# Sequence changes in a minibinder against the DjlA N-terminal domain

Target: co-chaperone DjlA N-terminal domain-containing protein, from Alteromonadales.

Target sequence: MILARLRRLLSSEQDSGIKQSEVDARLACAALLLEVSRSDGSQSPEEKAAIWHLLEEGFSLSERELRLLFDQALEVSEEASDLFAFTSVAKKNLSQAQKIALIQGLWRVAYADGDLDPQEEGVIRKVADLLYVSHGDYIQAKLAAQPAQ

Starting binder sequence: QSIIEELEDLLDDILDDIDEQEDDGGRSLSYRLLKRLAEIIEKAIEALEEEEDEEEIIEEMEEFIEFLALNSGLRPFLIRLLDIAEAIEERRNQ

The two are predicted to dock like this:
């Protein structure tokens, strides 16, 4: 029974009409969000909750698909920092609007526990540079992500 | 071919892919997941050699296939692992 379900699952991913570039982009975005939360050596529950909600807001995924995405991104992120690999996939597969939304999401994760760490800020700046996000869009994304003022 | 030999062949192919990615100086998002998949297959081989409960071996394979199902770069390997899990299940039911 479970094996037959998995056979159908693997077949339906090829027939779903969801492009592999969209799957890769989802994973890259999730991994980048987790890299910001790791940059000071810890990941708080508040940061993980923020990442979960950002993925939920940004993608049309079922709760099960979202759980699988989040868990896969945790695995990819925890072994070693590979910011260039993740940003390369995001650069290839995201629209400019999606890249700006990603930068805003990175800032929301950085603000999630109330303390902005210079290490987190440096990571976000590097990602924005690698994605060719303009200075103006970078500043707007930062301002948009700040907690309610 | 025996089930263990099929797992060993799959493991060899996965390890070759890992080595190619390391030699090229670049690493895909799937690289880290490939290393995890290799570990699960090594564990399955050891468990089969020690005659551990095949139901638990199948359950771990199923869990990991579902975990990785969204990664299209791994799908050919996942299909082969699923084939092997089905062969183990068929053997158990005889």
């Amino acid at each position: 029974m479970i094996l037959a379900r998995l056979r159908r699952l693997l077949s339906s991913e090829q027939d779903s009409g969801i492009k592999q570039s969209e799957v890769d982009a989802r994973l890259a975005c999730a991994a980048l969000l987790l890299e910001v939360s790791r940059s000071d050596g810890s990941q708080s529950p508040e940061e993980k909750a923020a990442i979960w909600h950002l993925l939920e807001e940004g993608f049309s995924l079922s709760e099960r698909e979202l759980r699988l995405l989040f868990d896969q991104a945790l695995e990819v992120s925890e072994e070693a920092s590979d910011l260039f690999a993740f940003t390369s996939v995001a650069k290839k597969n995201l629209s400019q609007a999606q890249k700006i939304a990603l930068i805003q999401g990175l800032w929301r994760v950085a603000y999630a526990d109330g303390d902005l760490d210079p290490q987190e800020e440096g990571v976000i700046r590097k990602v924005a540079d690698l994605l060719y996000v303009s200075h103006g869009d970078y500043i707007q994304a930062k301002l948009a992500a700040q907690p309610a003022q | 071919q025996s089930i263990i030999e099929e797992l060993e062949d799959l493991l060899d192919d996965i390890l070759d892919d890992i080595d190619e990615q390391e030699d090229d100086g670049g690493r895909s998002l799937s690289y880290r997941l490939l290393k995890r998949l290799a570990e699960i297959i090594e564990k399955a081989i050891e468990a089969l050699e020690e005659e551990e409960d095949e139901e638990e071996i199948i359950e771990e394979m199923e869990e990991f296939i579902e975990f990785l199902a969204l990664n299209s770069g791994l799908r050919p390997f996942l299909i082969r692992l699923l084939d092997i899990a089905e062969a183990i299940e068929e053997r158990r039911n005889q």

The structures and the binding outcomes described here all came from computational prediction; none was measured in an experiment.

## Trial 1: Ile79→Val

The baseline was the starting design. Binder Ile79, in helix 4, lay near target Arg7 and Leu10 but made only marginal contact with them. The change removed one methylene group.

The complex formed by the target and the binder bearing Ile79→Val was predicted to be no different in tightness from the baseline, which was retained. Val79 packed against target Leu10, so the hydrophobic character of the position was preserved, which probably explains the small effect.

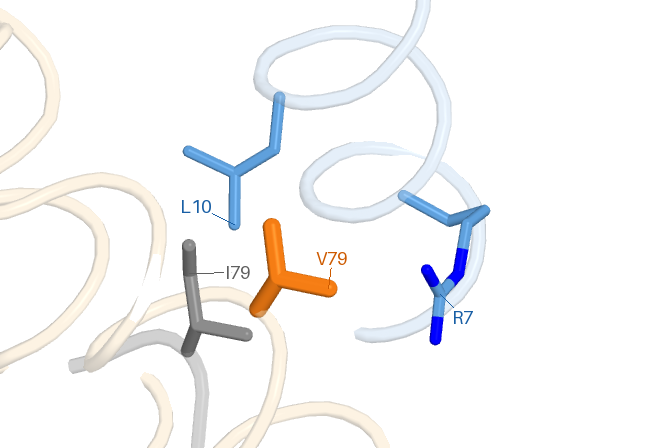
Close-up of Ile79→Val, with the old side chain in gray, the new one in orange and target residues Arg7 and Leu10 in blue. Throughout, dashed lines are the polar contacts of just the one model drawn; only those that persist from model to model count as bonds in the text.

## Trial 2: Ala69→Ile

Binder Ala69, in helix 3, packed its small side chain against target Leu9. The change put a larger, branched hydrophobic residue there.

Ala69→Ile in the binder was predicted to give a poorer binder than the baseline, and it was not kept. The model did not settle on a position for Ile69. A likely reason is that the space beside Leu9 suits a small side chain better than a bulky one.

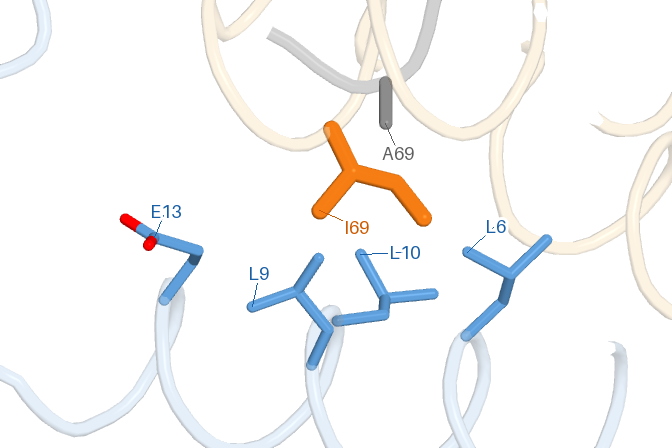
Close-up of Ala69→Ile with target residues Leu6, Leu9, Leu10 and Glu13.

## Trial 3: Phe67→Met

Binder Phe67, in helix 3, packed on target Asp71, Gln72 and Glu75, while its backbone hydrogen-bonded to Gln72. The change replaced an aromatic ring with a flexible, unbranched side chain.

With Phe67→Met, binding to the target was expected to increase relative to the baseline, and the variant became the new baseline. Met67 kept every one of those contacts, and neighboring binder Leu68 now packed on target Gln72. The more flexible side chain may have fitted this surface better, though the contacts themselves changed little.

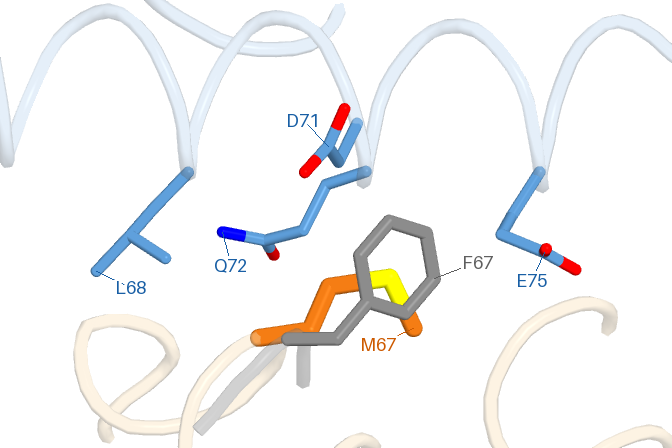
Close-up of Phe67→Met with target residues Leu68, Asp71, Gln72 and Glu75.

## Trial 4: Arg36→Glu and Arg75→Ile

Two changes were made together. Binder Arg36, in helix 2, formed a salt bridge with target Glu75. Binder Arg75, in helix 4, packed on target Glu13 and Gln14, and its side chain hydrogen-bonded to the backbone of Glu13.

The complex carrying both changes was predicted to be much looser than with the baseline, which stayed in place. Neither new side chain had a well-defined position. Glu36 would bring negative charge toward Glu75, and Ile75 cannot replace the polar contacts of arginine; either loss could have contributed, but the trial does not separate them.

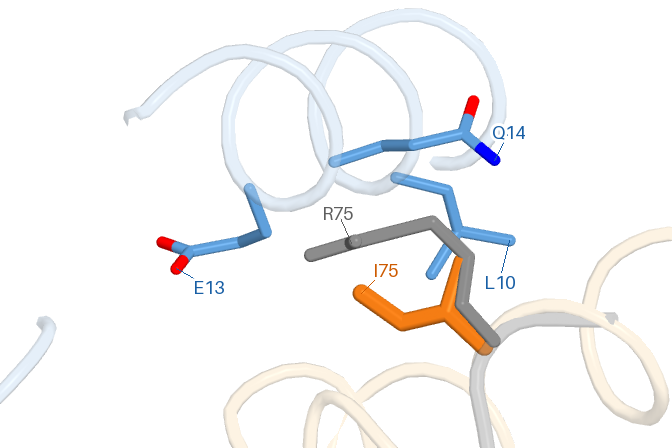
Close-up of Arg75→Ile with target residues Leu10, Glu13 and Gln14.

## Trial 5: Leu70→Tyr and Gly73→Gln

Binder Leu70, in the loop before helix 4, packed on target Glu13, Glu65 and Leu68. Binder Gly73, at the start of helix 4, made a backbone hydrogen bond to target Gln20. Both were changed at once.

The pair was predicted to give a binder on par with the baseline, and was not carried forward. Tyr70 kept only the packing on Glu13, while Gln73 packed on Gln20 in place of the backbone hydrogen bond. The two effects may have offset each other, but the trial cannot show this.

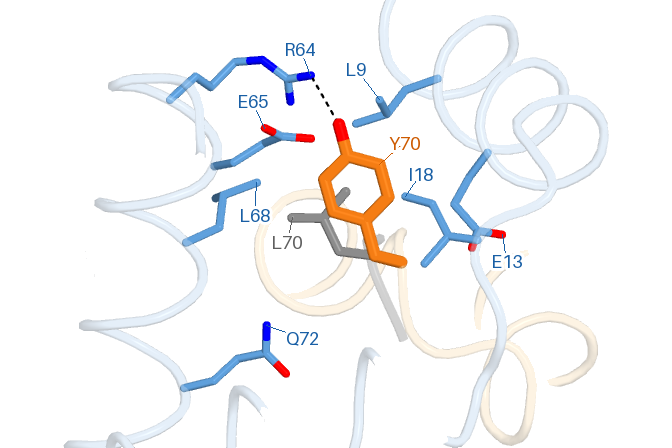
Close-up of Leu70→Tyr with target residues Leu9, Glu13, Ile18, Arg64, Glu65, Leu68 and Gln72.

## Trial 6: Glu62→Gln

Binder Glu62, in helix 3, packed on target Ile2, Leu3 and Leu6. The change removed its negative charge while keeping nearly the same size and shape.

With Glu62→Gln, binding was expected to stay level with the baseline, which was retained. Gln62 packed on the same three residues. The charge therefore seemed to matter little here, consistent with the absence of a salt bridge from Glu62.

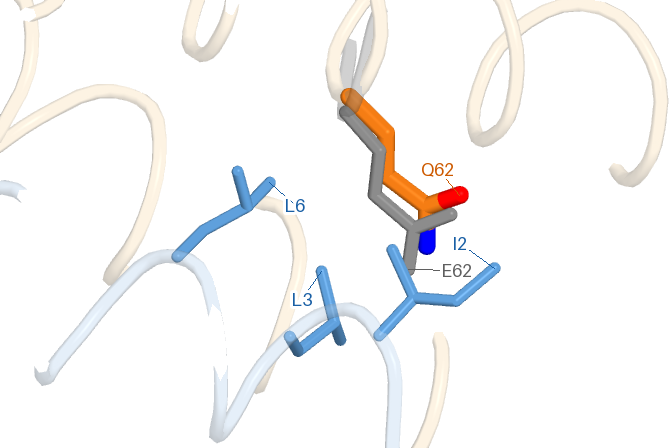
Close-up of Glu62→Gln with target residues Ile2, Leu3 and Leu6.

## Trial 7: Leu70→Trp

This trial returned to binder Leu70 alone, with its packing on target Glu13, Glu65 and Leu68. The change introduced a large aromatic side chain.

The complex formed with the Leu70→Trp binder was predicted to be looser than with the baseline, and the change was dropped. Trp70 had no clear position in the model, possibly because its bulk was hard to accommodate at this loop.

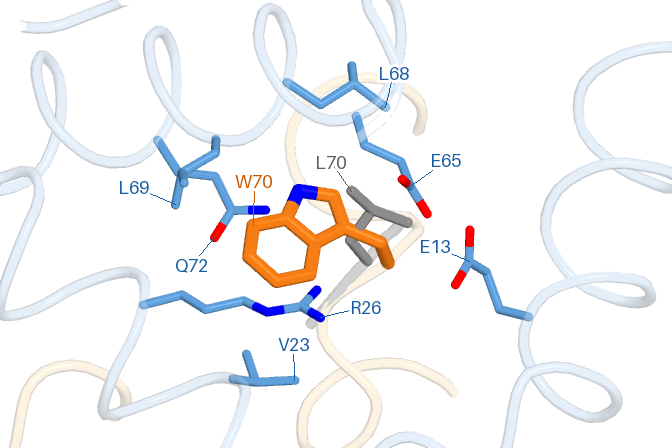
Close-up of Leu70→Trp with target residues Glu13, Val23, Arg26, Glu65, Leu68, Leu69 and Gln72.

## Trial 8: Glu86→Met

Binder Glu86, in helix 4, packed on target Leu3 and formed a salt bridge with target Arg7. The change exchanged a charged side chain for a hydrophobic one.

Glu86→Met was predicted to make a poorer binder than the baseline, and was not kept. Met86 took no settled position. It carries no charge to pair with Arg7, and loss of that salt bridge is the likely reason.

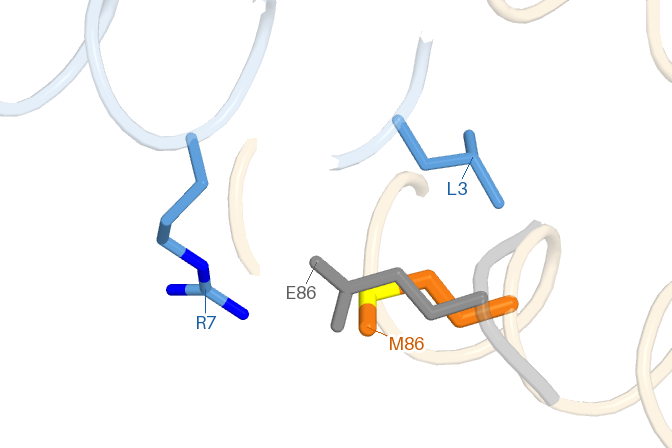
Close-up of Glu86→Met with target residues Leu3 and Arg7.

## Trial 9: Glu66→Phe

Binder Glu66, in helix 3, packed on target Leu6. In the starting model it also formed salt bridges with target Arg5 and Arg64. The change put an uncharged aromatic ring in its place.

With Glu66→Phe, binding was expected to decrease strongly relative to the baseline, which remained unchanged. Phe66 was not placed with any certainty. Losing a negative charge close to two arginines probably outweighed any added hydrophobic surface near Leu6.

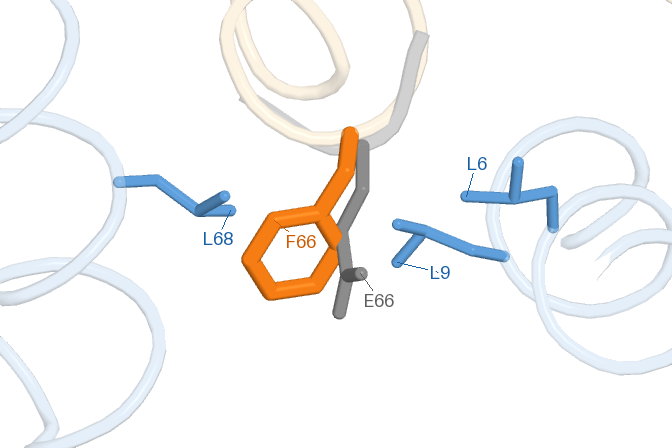
Close-up of Glu66→Phe with target residues Leu6, Leu9 and Leu68.

## Trial 10: Glu62→Tyr

Binder Glu62 was tested again, still packing on target Ile2, Leu3 and Leu6. This time the replacement was larger and aromatic.

The complex bearing Glu62→Tyr was predicted to be no different in tightness from the baseline, which was retained. Tyr62 packed on Ile2 and Leu6 but not Leu3. Binder Glu89 also lost its packing on Leu3, while binder Arg75 gained packing on Leu10. An uncharged side chain again seemed acceptable here.

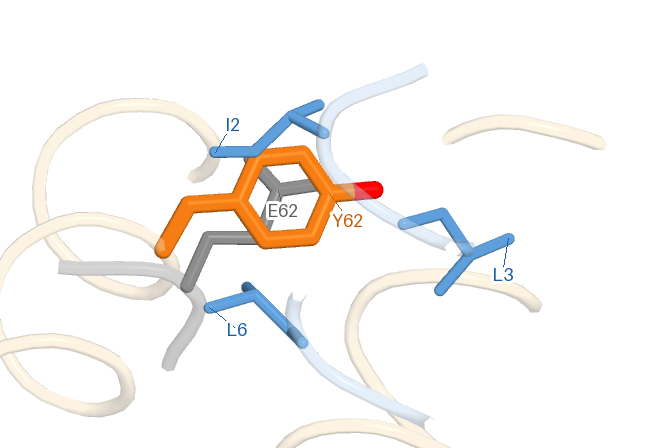
Close-up of Glu62→Tyr with target residues Ile2, Leu3 and Leu6.

## Trial 11: Arg36→Val

Binder Arg36, in helix 2, formed a salt bridge with target Glu75. The change gave up that charge for a short hydrophobic side chain.

Arg36→Val was predicted to give a much better binder than the baseline, and it became the new baseline. Val36 packed on target Glu75 and Val76. Hydrophobic contact with Val76 may have been worth more than the salt bridge, although binder Arg32 also lost its salt bridge with target Asp82 and its packing on Val76.

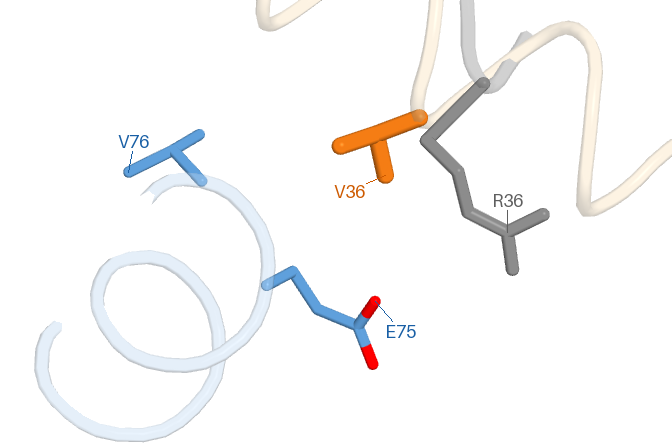
Close-up of Arg36→Val with target residues Glu75 and Val76.

## Trial 12: Glu62→Lys

Binder Glu62 packed on target Ile2, Leu3 and Leu6 as before. The change reversed its charge.

With Glu62→Lys, binding was expected to decrease sharply relative to the baseline, and the change was rejected. Lys62 still packed on Leu3 and Leu6, so lost packing alone is a weak explanation. Its positive charge probably suits poorly a region of the target that contains Arg5 and Arg7.

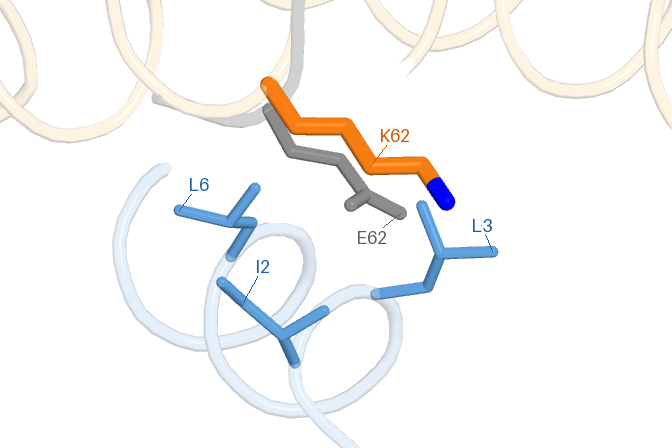
Close-up of Glu62→Lys with target residues Ile2, Leu3 and Leu6.

## Trial 13: Leu29→Ile and Leu82→Arg

Binder Leu29, in helix 2, packed on target Asp24, Leu27, Phe86 and Val89. Binder Leu82, in helix 4, packed on target Leu3, Leu6 and Arg7. Both were changed together.

The complex with this pair was predicted to be much looser than with the baseline, which was kept. Neither new side chain had a dependable position. Arg82 would place positive charge near Arg7 and reduce hydrophobic contact, a plausible cause, but the share due to Ile29 is unknown.

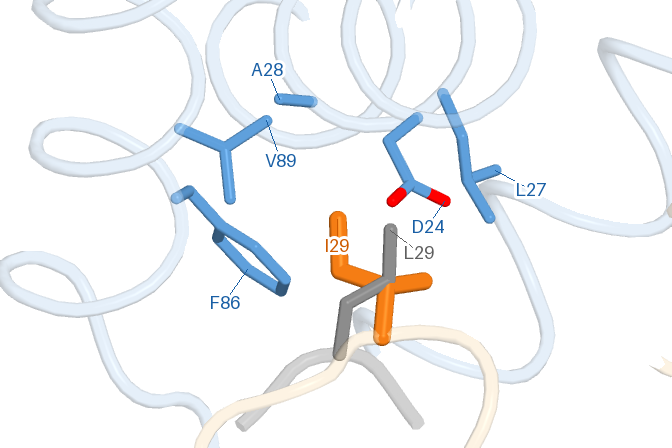
Close-up of Leu29→Ile with target residues Asp24, Leu27, Ala28, Phe86 and Val89.

## Trial 14: Arg92→Leu

Binder Arg92, near the end of helix 4, made no lasting contact with the target. The change replaced its positive charge with a hydrophobic side chain.

Arg92→Leu was predicted to yield a better binder than the baseline, and was carried forward as the new one. Leu92 made no lasting target contact either, so the contacts do not explain the gain.

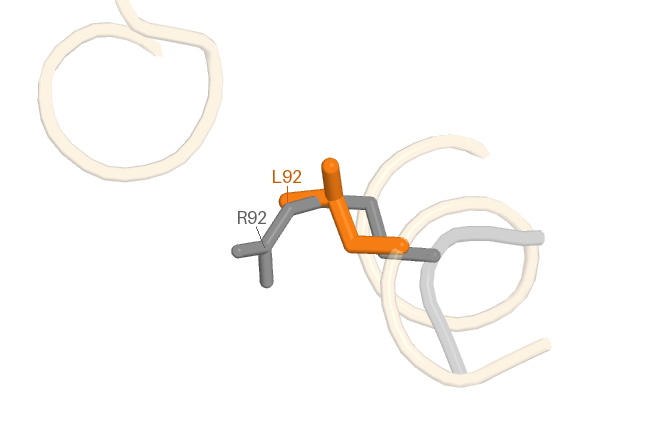
Close-up of Arg92→Leu, with no target residue close enough to be drawn.

## Trial 15: Arg32→Asn and Glu86→Asn

The side chain of binder Arg32, in helix 2, hydrogen-bonded to the backbone of target Val76. Binder Glu86, in helix 4, packed on target Leu3 and formed a salt bridge with Arg7. Both became asparagine.

With the two changes, binding was expected to decrease relative to the baseline, which stayed as it was. Asn32 made only slight contact with its surroundings, and Asn86 kept Leu3 but lost the salt bridge. The shorter, uncharged side chains probably reached fewer partners; their separate effects are unresolved.

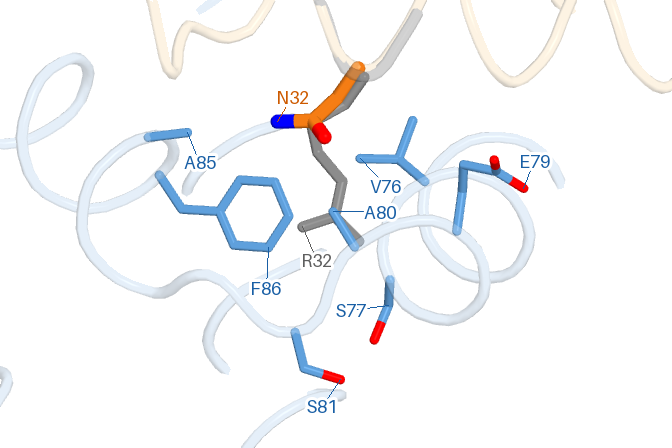
Close-up of Arg32→Asn with target residues Val76, Ser77, Glu79, Ala80, Ser81, Ala85 and Phe86.

## Trial 16: Leu70→Tyr

In the current baseline, binder Leu70 packed on target Val23. Tyrosine was now tested there without a change at Gly73.

The complex bearing Leu70→Tyr was predicted to be much looser than with the baseline, and the change was discarded. Tyr70 packed on Leu9 and Val23, yet a backbone-to-backbone hydrogen bond between binder Arg27 and target Ala85 disappeared. These contacts do not fully account for so large a drop.

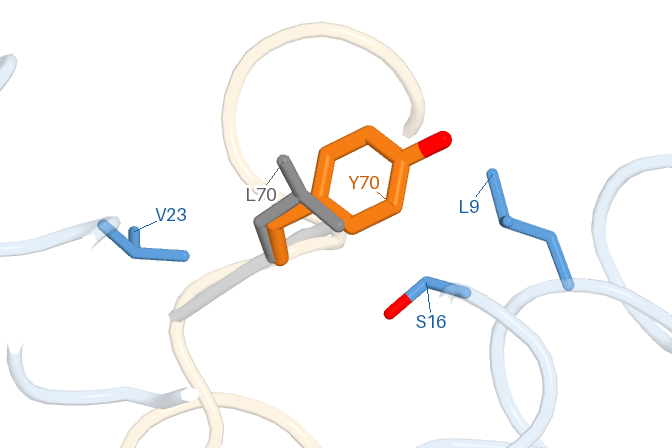
Close-up of Leu70→Tyr with target residues Leu9, Ser16 and Val23.

## Trial 17: Arg32→Leu and Glu39→Lys

Binder Arg32 again contributed a side-chain hydrogen bond to the backbone of target Val76. Binder Glu39, further along helix 2, sat close to target Glu75, a like charge. Both were changed.

The pair was predicted to make a much better binder than the baseline, and it became the new baseline. Leu32 packed on target Val76, Glu79, Ala80, Ala85 and Phe86, while Lys39 formed salt bridges with Glu75, Glu78 and Glu79. Added hydrophobic packing and the replacement of repulsion by attraction are both likely reasons, but their shares cannot be separated.

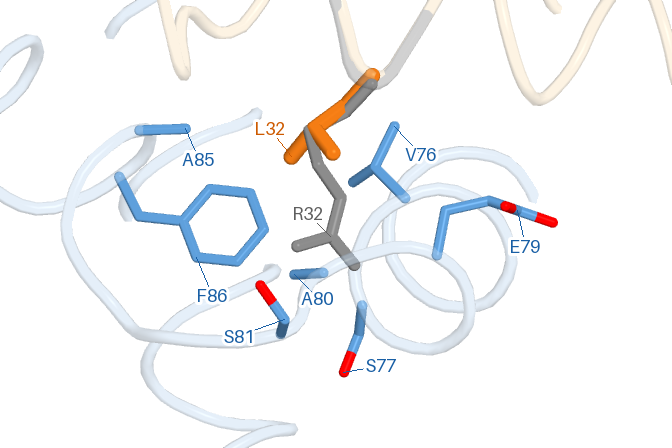
Close-up of Arg32→Leu with target residues Val76, Ser77, Glu79, Ala80, Ser81, Ala85 and Phe86.

## Trial 18: Asp24→Glu

Binder Asp24, in helix 1, made no lasting contact with the target. The change lengthened the side chain and kept its negative charge.

With Asp24→Glu, binding was expected to stay level with the baseline, which was retained. Glu24 also made no lasting contact, in keeping with a conservative change away from the interface.

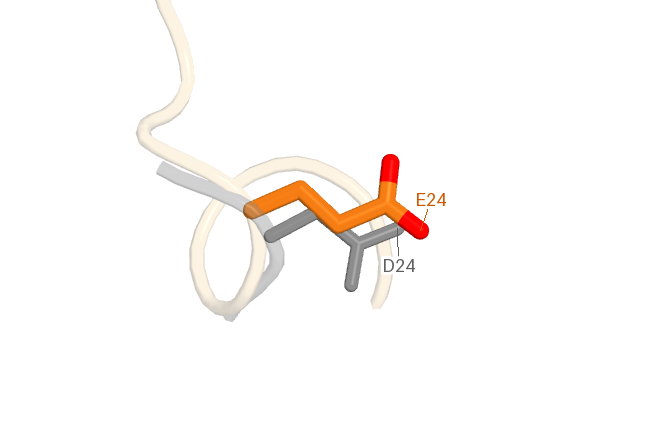
Close-up of Asp24→Glu, with no target residue close enough to be drawn.

## Final design

The best design was the one from Trial 17, carrying Phe67→Met, Arg36→Val, Arg92→Leu, Arg32→Leu and Glu39→Lys. It was predicted to bind much better than the starting design.

Final binder sequence: QSIIEELEDLLDDILDDIDEQEDDGGRSLSYLLLKVLAKIIEKAIEALEEEEDEEEIIEEMEEFIEMLALNSGLRPFLIRLLDIAEAIEERLNQ

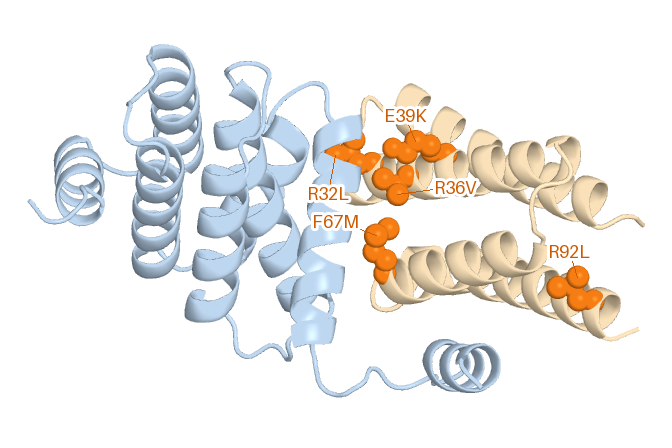
The whole final complex, with the target in pale blue, the binder in pale orange and the side chains that differ from the start as orange spheres.

## What this target wants from a binder

The predictions favor a helix 2 that combines hydrophobic contact with positive charge. Positions 29, 32, 33 and 36 carry the packing, around target Leu27, Val76, Ala80, Ala85 and Phe86. Valine at 36 was favored over arginine, and leucine at 32 came with a large predicted gain, though alongside Lys39. Lysines at 35 and 39 suit the acidic patch of Glu75, Glu78 and Glu79; negative charge facing it is best avoided.

Helices 3 and 4 face a different surface, where hydrophobic residues lie among arginines. Glutamates at 66 and 86 and Asp83 pair with Arg5, Arg7 and Arg64, and the predictions favor keeping the first two. Position 62 tolerated glutamate, glutamine and tyrosine, but not lysine. Leu82 packs on Leu3 and Leu6, and arginine there is a doubtful choice, although it was tested only alongside Leu29→Ile.

Size matters between these regions. The predictions favor alanine over isoleucine at 69, methionine over phenylalanine at 67, and leucine at 70 over tryptophan or, when changed alone, tyrosine. Arg75 offers polar contacts with the target's loop, but its importance was never isolated. The gain from Leu92 remains unexplained, so it is a weak basis for a general rule.